# Nanobody variants against Immunity protein 22

The starting design was a 121-residue nanobody that lay across strands and adjoining loops of Immunity protein 22 from Enterobacteriaceae. All structures and binding effects here were computed rather than measured, and may be mistaken.

Target sequence: MSRDFSVYLHAAKMPAPPAWRAEIKQQGFACDLDDDFDPLTFSGFLPCPVEEKISGFEYYARELDDDDFAELDGVQPFNYSITFCAGSRPAETMAALAAASCLAKLSGGVLYDFYSGEMILAEHAVEWAKSQTA

Starting design: EVQLVESGGGLVQPGGSLTLSCAASGFTSRPTLAAWYRQAPGKKRELVAGIWHGGRAFYMDSVKGRFTISRDNAKNSVYLQMNSLRAEDTAVYYCARLTLSIKSGEDADHWGQGTLVTVSS

The two are predicted to dock like this:
């Protein structure tokens, strides 16, 4: 069973990949993100080495239109989504959780877990992600 | 059609050096990650080093400081410079690309035939 996550954000708040990679490491995730890609236009498999194995996830960046957008309490309408599609293996799920949660934190966005249907706010995203890998 | 050809293996004394090459053809113009793996007799294939398209590299602890991975995007080639070789480095070395895998993990989608490195006195 695959694990899929989306992060909804403003495109103007998208962190540069080096800053995103640094946050993943600072939070203690054992996931090494690529730091030389365009996070707003990249689409495809994004490798993310985890310890002694190469892990990763499918990555899809998409501009939201009016039909796609769901306001969170009407406070911060988002215009972009990043979808992370991982397999069910621990290293793949962990890589996706690490990347998605740190993206939500850095961008001030929200994380959506397709499996549970939960929306996780930026300030809770990393803590939530760590609870999912236990 | 994607093809990966490893070369540069051989017999070398402990403490010696070798440069392995991996030439790729028929692949997309934008591989995300290239990697070297090795398989010693009686052991599972293991990751050695990798390099992202942008040139950032990573190494397993067993080879860090002794091996250097590099790439030449114009020649579609990836190299592994192996210095201070030890008997435990004896293995068949494989080049891999992670361009078609939807699921990352221990295996790549495409492998070459490998090149044998023997470190022996």

Numbering is sequential along each chain, with no antibody scheme applied. The binder's Thr32, Leu33, Tyr37, Leu47, Phe58 and Leu98 covered a hydrophobic patch formed by target Phe45, Pro47, Pro49 and Ile54. In CDR2, Trp52 and Arg56 reached an acidic target loop running from Asp32 to Asp35.

## Leu33Met + Ile102Asp

With Leu33Met + Ile102Asp, the binder was expected to bind more tightly. In CDR1, Met33 kept leucine's contacts with target Pro47 and Ile54 and also reached Pro49. In CDR3, Ile102 had grazed target Phe45, whereas Asp102 had no stable partner. Flexible methionine may have fitted the patch better, but neither mutation was tried alone. Both entered the parent sequence.

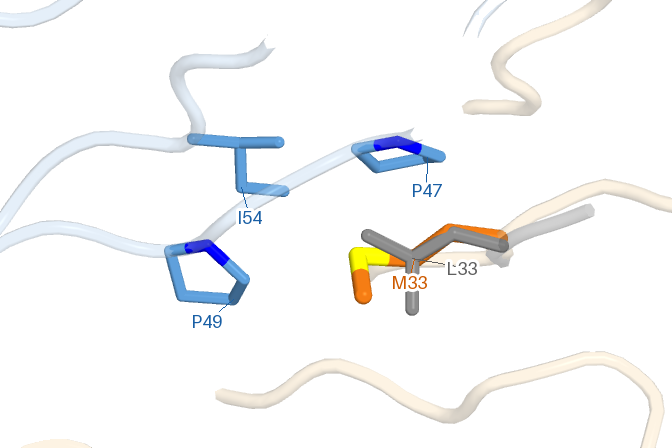
Leu33Met beside target Pro47, Pro49 and Ile54, with the old side chain gray, the new one orange and target residues blue. Only one of the repeated predictions is pictured each time, with dashes for its possible hydrogen bonds; the text counts only contacts that most of the models share.

## Arg56Trp

Arg56Trp was predicted to be strongly affinity-reducing. Despite lying near the target's positive Arg21, Arg56 had formed salt bridges with target Asp32 and Asp35 and a hydrogen bond to the backbone of target Leu33. The variant could not be placed reliably, plausibly because a bulky, neutral ring could not replace that network.

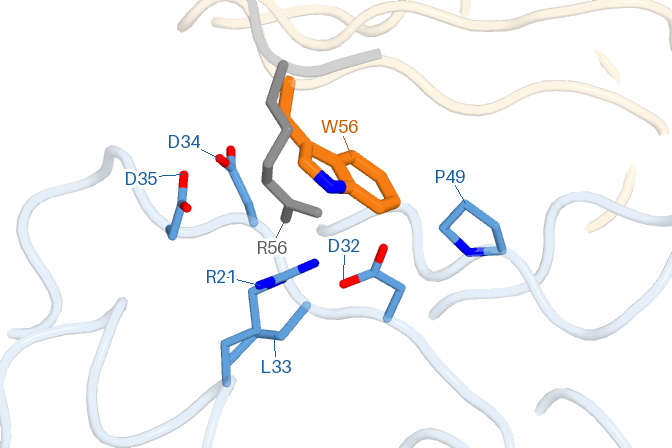
Arg56Trp laid onto the earlier pose, near target Arg21, Asp32 and Asp35.

## Leu98Asn

Modelled with the target, the Leu98Asn variant appeared to be a stronger binder. This CDR3 position traded contact with target Ile54 for Phe45, while binder Ser101 settled against target Glu58 and hydrogen-bonded to it through its own backbone. The smaller, polar residue may have let the loop reposition. Asn98 was carried forward.

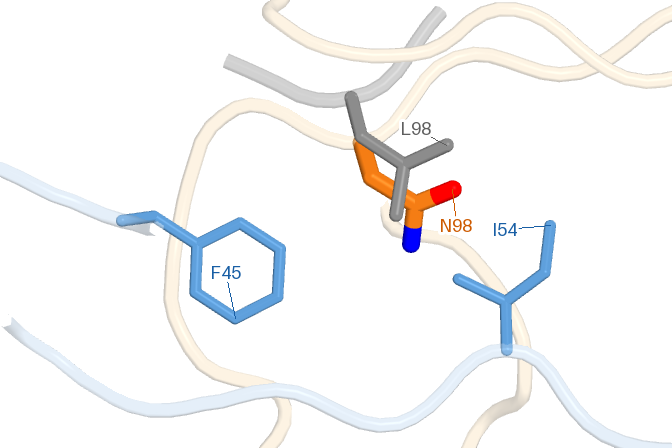
Leu98Asn with target Phe45 and Ile54.

## Leu100Pro

When the binder carried Leu100Pro, its predicted affinity rose. Leu100 had only brushed target Phe45 and Glu58; Pro100 rested against Phe42 and shared a backbone hydrogen bond with Phe45. Binder Asn98 and Ser101 lost contacts, but Asp102, Ser104 and Glu106 gained them with target Phe45, Arg89 and Lys53, respectively. Proline's restricted backbone probably favored this CDR3 arrangement. It joined the parent sequence.

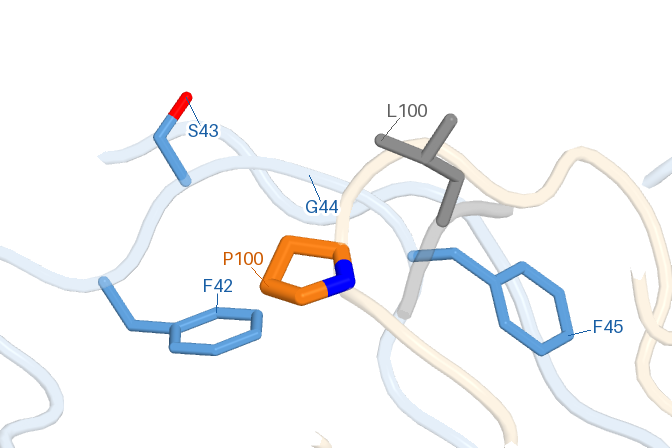
Leu100Pro near target Phe42 and Phe45, with the old binder laid onto the new pose.

## Trp52Leu + Glu106Ser

The Trp52Leu + Glu106Ser variant was predicted to associate far less readily than the parent sequence. Trp52 had spanned target Asp32, Asp34 and Pro49, while Glu106 had a salt bridge to target Lys53 and a backbone hydrogen bond with Ile54. No dependable pose emerged. Losing the broad ring, the charge or both could have been responsible, and neither mutation was kept.

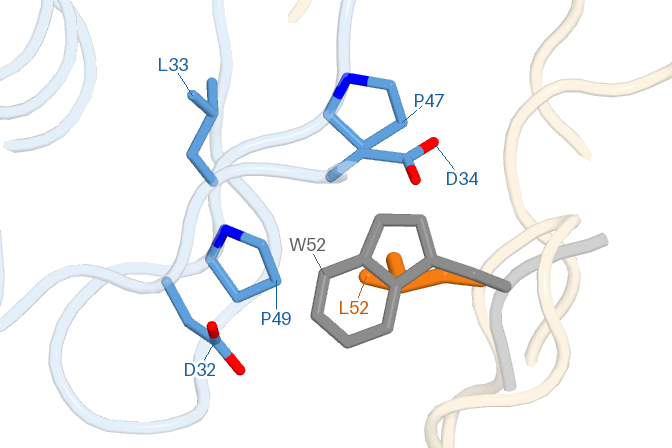
Trp52Leu with target Asp32, Asp34 and Pro49.

## Arg56Gln

With Arg56Gln, the binder was expected to bind less tightly. Gln56 still touched target Arg21 and hydrogen-bonded to Asp35, but both salt bridges and the bond to the target backbone disappeared. A neutral donor seemed only a partial substitute beside this acidic loop, so Arg56 stayed.

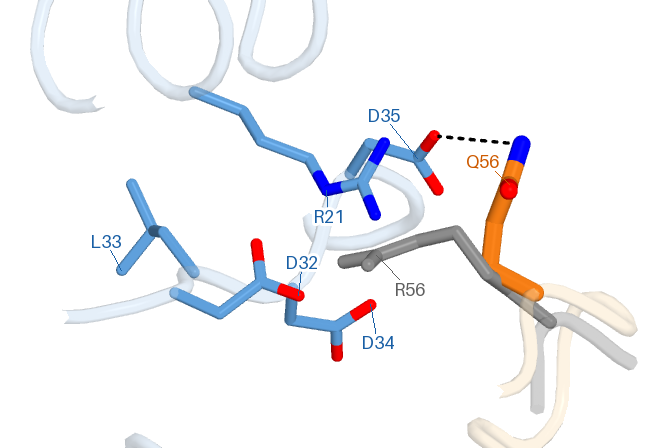
Arg56Gln beside target Arg21, Asp32 and Asp35.

## Arg56His + Pro100Ile

Arg56His + Pro100Ile was computed to be strongly affinity-reducing. The shorter, mostly neutral His56 hydrogen-bonded to target Asp35 but formed no salt bridges. Ile100 lost proline's hold on target Phe42 and the Phe45 backbone, and several other CDR3 contacts lapsed. Either disruption could have contributed, and the pair was dropped.

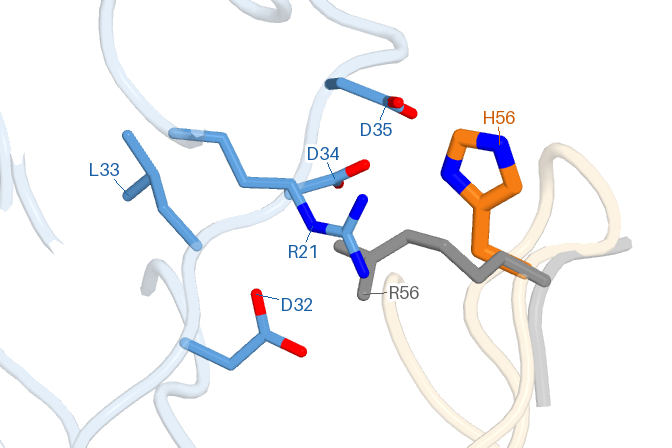
Arg56His beside target Arg21, Asp32 and Asp35.

## Lys103Tyr

The modelled Lys103Tyr variant appeared to be a weaker binder. Tyrosine lay against target Glu58, where lysine had made a salt bridge, and binder Ser104 and Asp107 lost their links to target Arg89. Charge pairing apparently suited this spot better than aromatic packing. Lys103 remained.

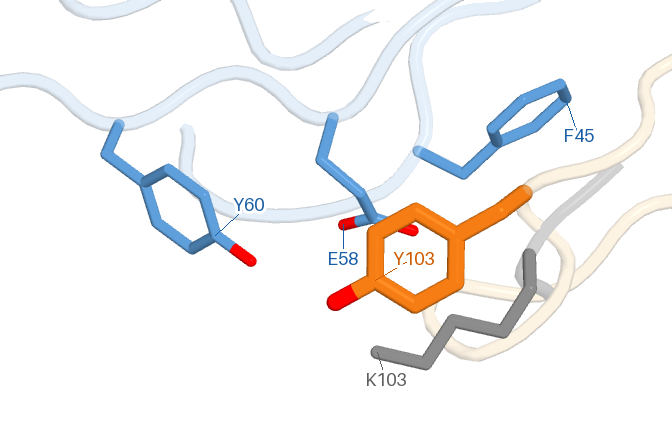
Lys103Tyr with target Phe45, Glu58 and Tyr60.

## Phe58Ser

When the binder carried Phe58Ser, its predicted affinity fell sharply. Phe58 had covered target Pro49 and Ile54, and the variant found no convincing pose. Small, polar serine presumably could not bury that hydrophobic surface. The parent sequence was unchanged.

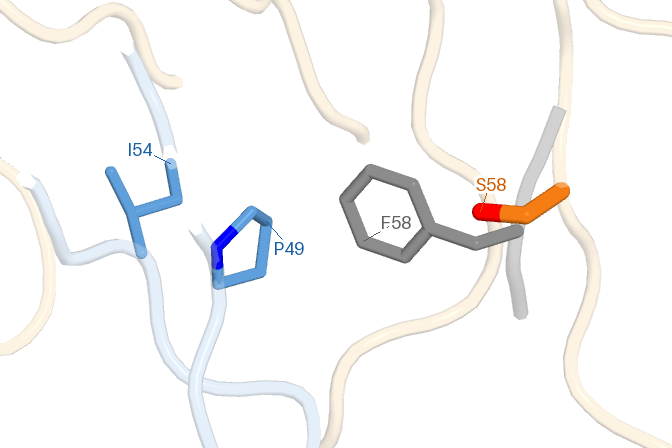
Phe58Ser with target Pro49 and Ile54.

## Asn98Arg

The Asn98Arg variant was predicted to associate far less readily than the parent sequence. Asn98 had only skimmed the hydrophobic patch. Arg98 lay against target Phe45 but brought positive charge near Arg89, which lost its hydrogen bond with binder Ser104. Repulsion and bulk may both have unsettled CDR3, and Asn98 was retained.

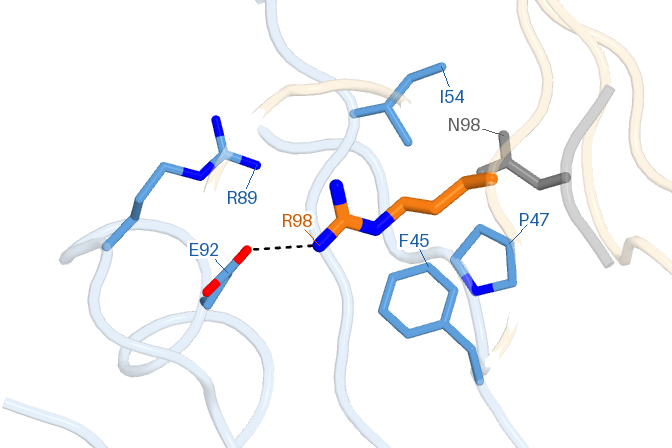
Asn98Arg near target Phe45, Arg89 and Glu92.

## Arg56Gly + Asn98Ser

With Arg56Gly + Asn98Ser, the binder was expected to bind much less tightly. Gly56 scarcely reached target Asp35, Ser98 made no lasting contact, and binder Glu106 lost its backbone bond with target Ile54. The missing salt bridges were a likely cause, although serine's share could not be separated. Neither mutation was kept.

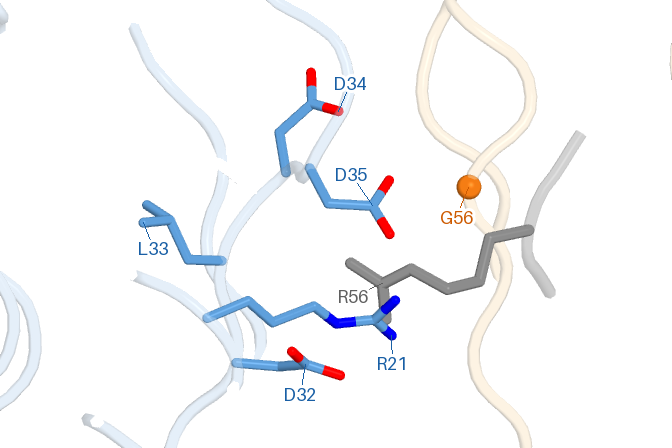
Arg56Gly beside target Arg21, Asp32 and Asp35.

## Asp102Leu + Gly105Glu

The prediction for Asp102Leu + Gly105Glu was a large loss of affinity. Leu102 gave up aspartate's contact with target Phe45. Glu105, replacing a glycine that made only faint contacts, formed a salt bridge with target Lys53, but binder Glu106 lost its own. The new bridge thus seemed merely an exchange, and the pair was set aside.

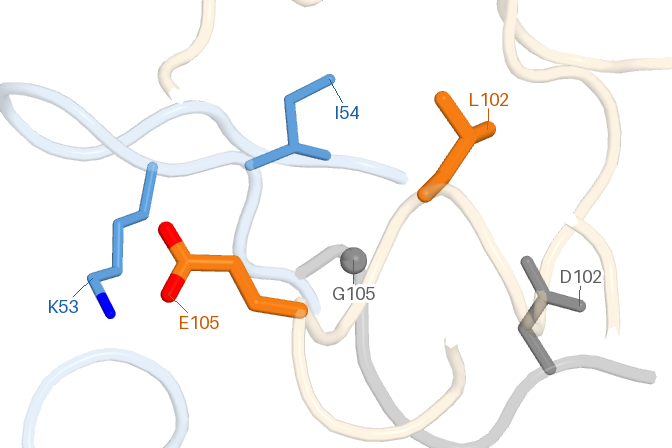
Asp102Leu + Gly105Glu with target Lys53 and Ile54, the old binder laid onto the new pose.

## Pro100Gly + Gly105Leu

In the modelled complex, Pro100Gly + Gly105Leu looked like a much weaker binder. Leu105 gained packing against target Phe45, but Gly100 lost the Phe42 contact, and the backbone bonds to target Phe45 and Ile54 vanished. Added flexibility at one position or bulk at the other may have reshaped CDR3. The parent sequence stood.

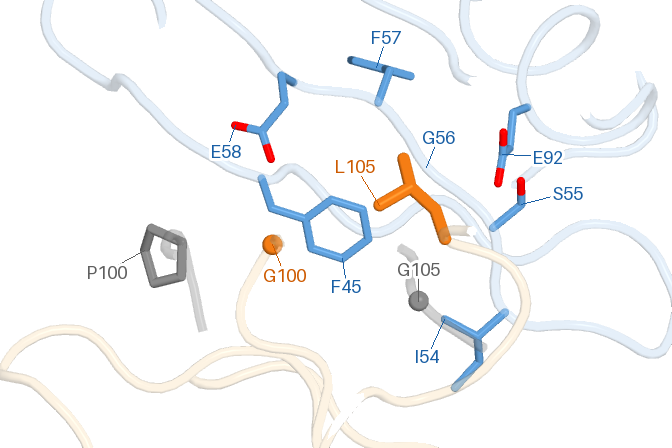
Pro100Gly + Gly105Leu near target Phe45, Ile54 and Glu58.

## Trp52Phe

When the binder carried Trp52Phe, its computed affinity fell steeply. Phe52 kept tryptophan's partners and added target Pro47, yet the pose shifted: binder Arg56 no longer lay against target Asp35, and Pro100 lost its contacts with target Phe42 and Phe45. The larger indole may have set the spacing for both binder loops. Trp52 stayed.

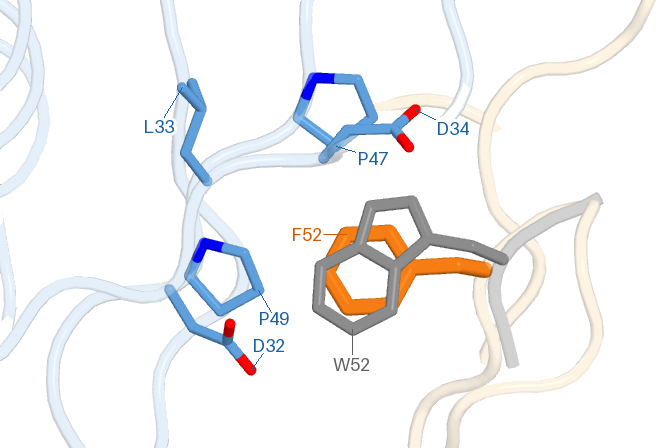
Trp52Phe with target Asp32, Asp34, Pro47 and Pro49.

## Trp52Phe + Phe58Tyr

The Trp52Phe + Phe58Tyr variant was predicted to associate less readily than the parent sequence. The pose shifted again, and binder Thr32 and Pro100 came away from target Phe42. Tyr58 left target Ile54, took over the Asp32 contact from binder position 52 and hydrogen-bonded to the target's Glu51 backbone. Tyrosine appeared to soften the cost of Phe52, but was never tried alongside Trp52. Neither mutation was kept.

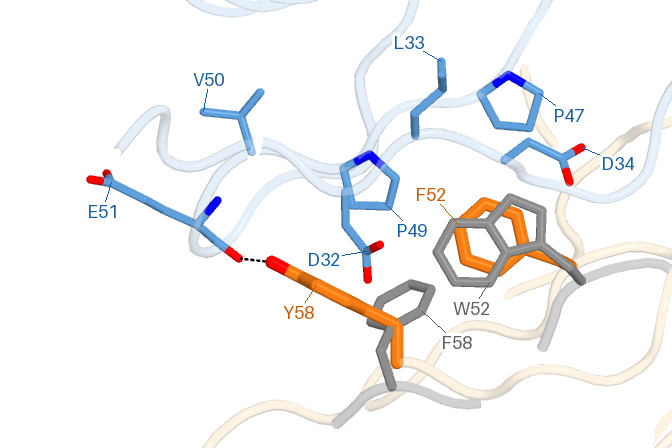
Trp52Phe + Phe58Tyr near target Asp32, Pro49 and Glu51.

## The final design and the target's preferences

The best design carried Leu33Met + Leu98Asn + Leu100Pro + Ile102Asp. It was predicted to bind far better than the start, with moderate confidence in its interface.

Final design: EVQLVESGGGLVQPGGSLTLSCAASGFTSRPTMAAWYRQAPGKKRELVAGIWHGGRAFYMDSVKGRFTISRDNAKNSVYLQMNSLRAEDTAVYYCARNTPSDKSGEDADHWGQGTLVTVSS

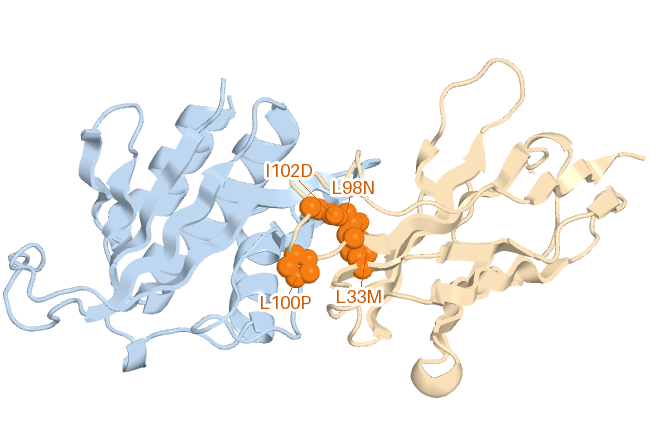
The final complex, with the target pale blue, the binder pale orange and side chains that differ from the start as orange spheres.

The predictions favored hydrophobic cover for target Pro47, Pro49 and Ile54, supplied by binder Met33 and Phe58, with a full-sized Trp52 alongside. At the acidic loop, they preferred long, positive Arg56 to every replacement tried.

In CDR3, they favored compact Asn98 and rigid Pro100, with backbone hydrogen bonds to target Phe45 and Ile54. Binder Lys103, Glu106 and Asp107 complemented the charges of target Glu58, Lys53 and Arg89, respectively. The predictions argued against shrinking the CDR2 aromatics, removing the charge at binder position 56 or 103, placing arginine near target Arg89, or gaining one contact at the expense of the surrounding CDR3 network.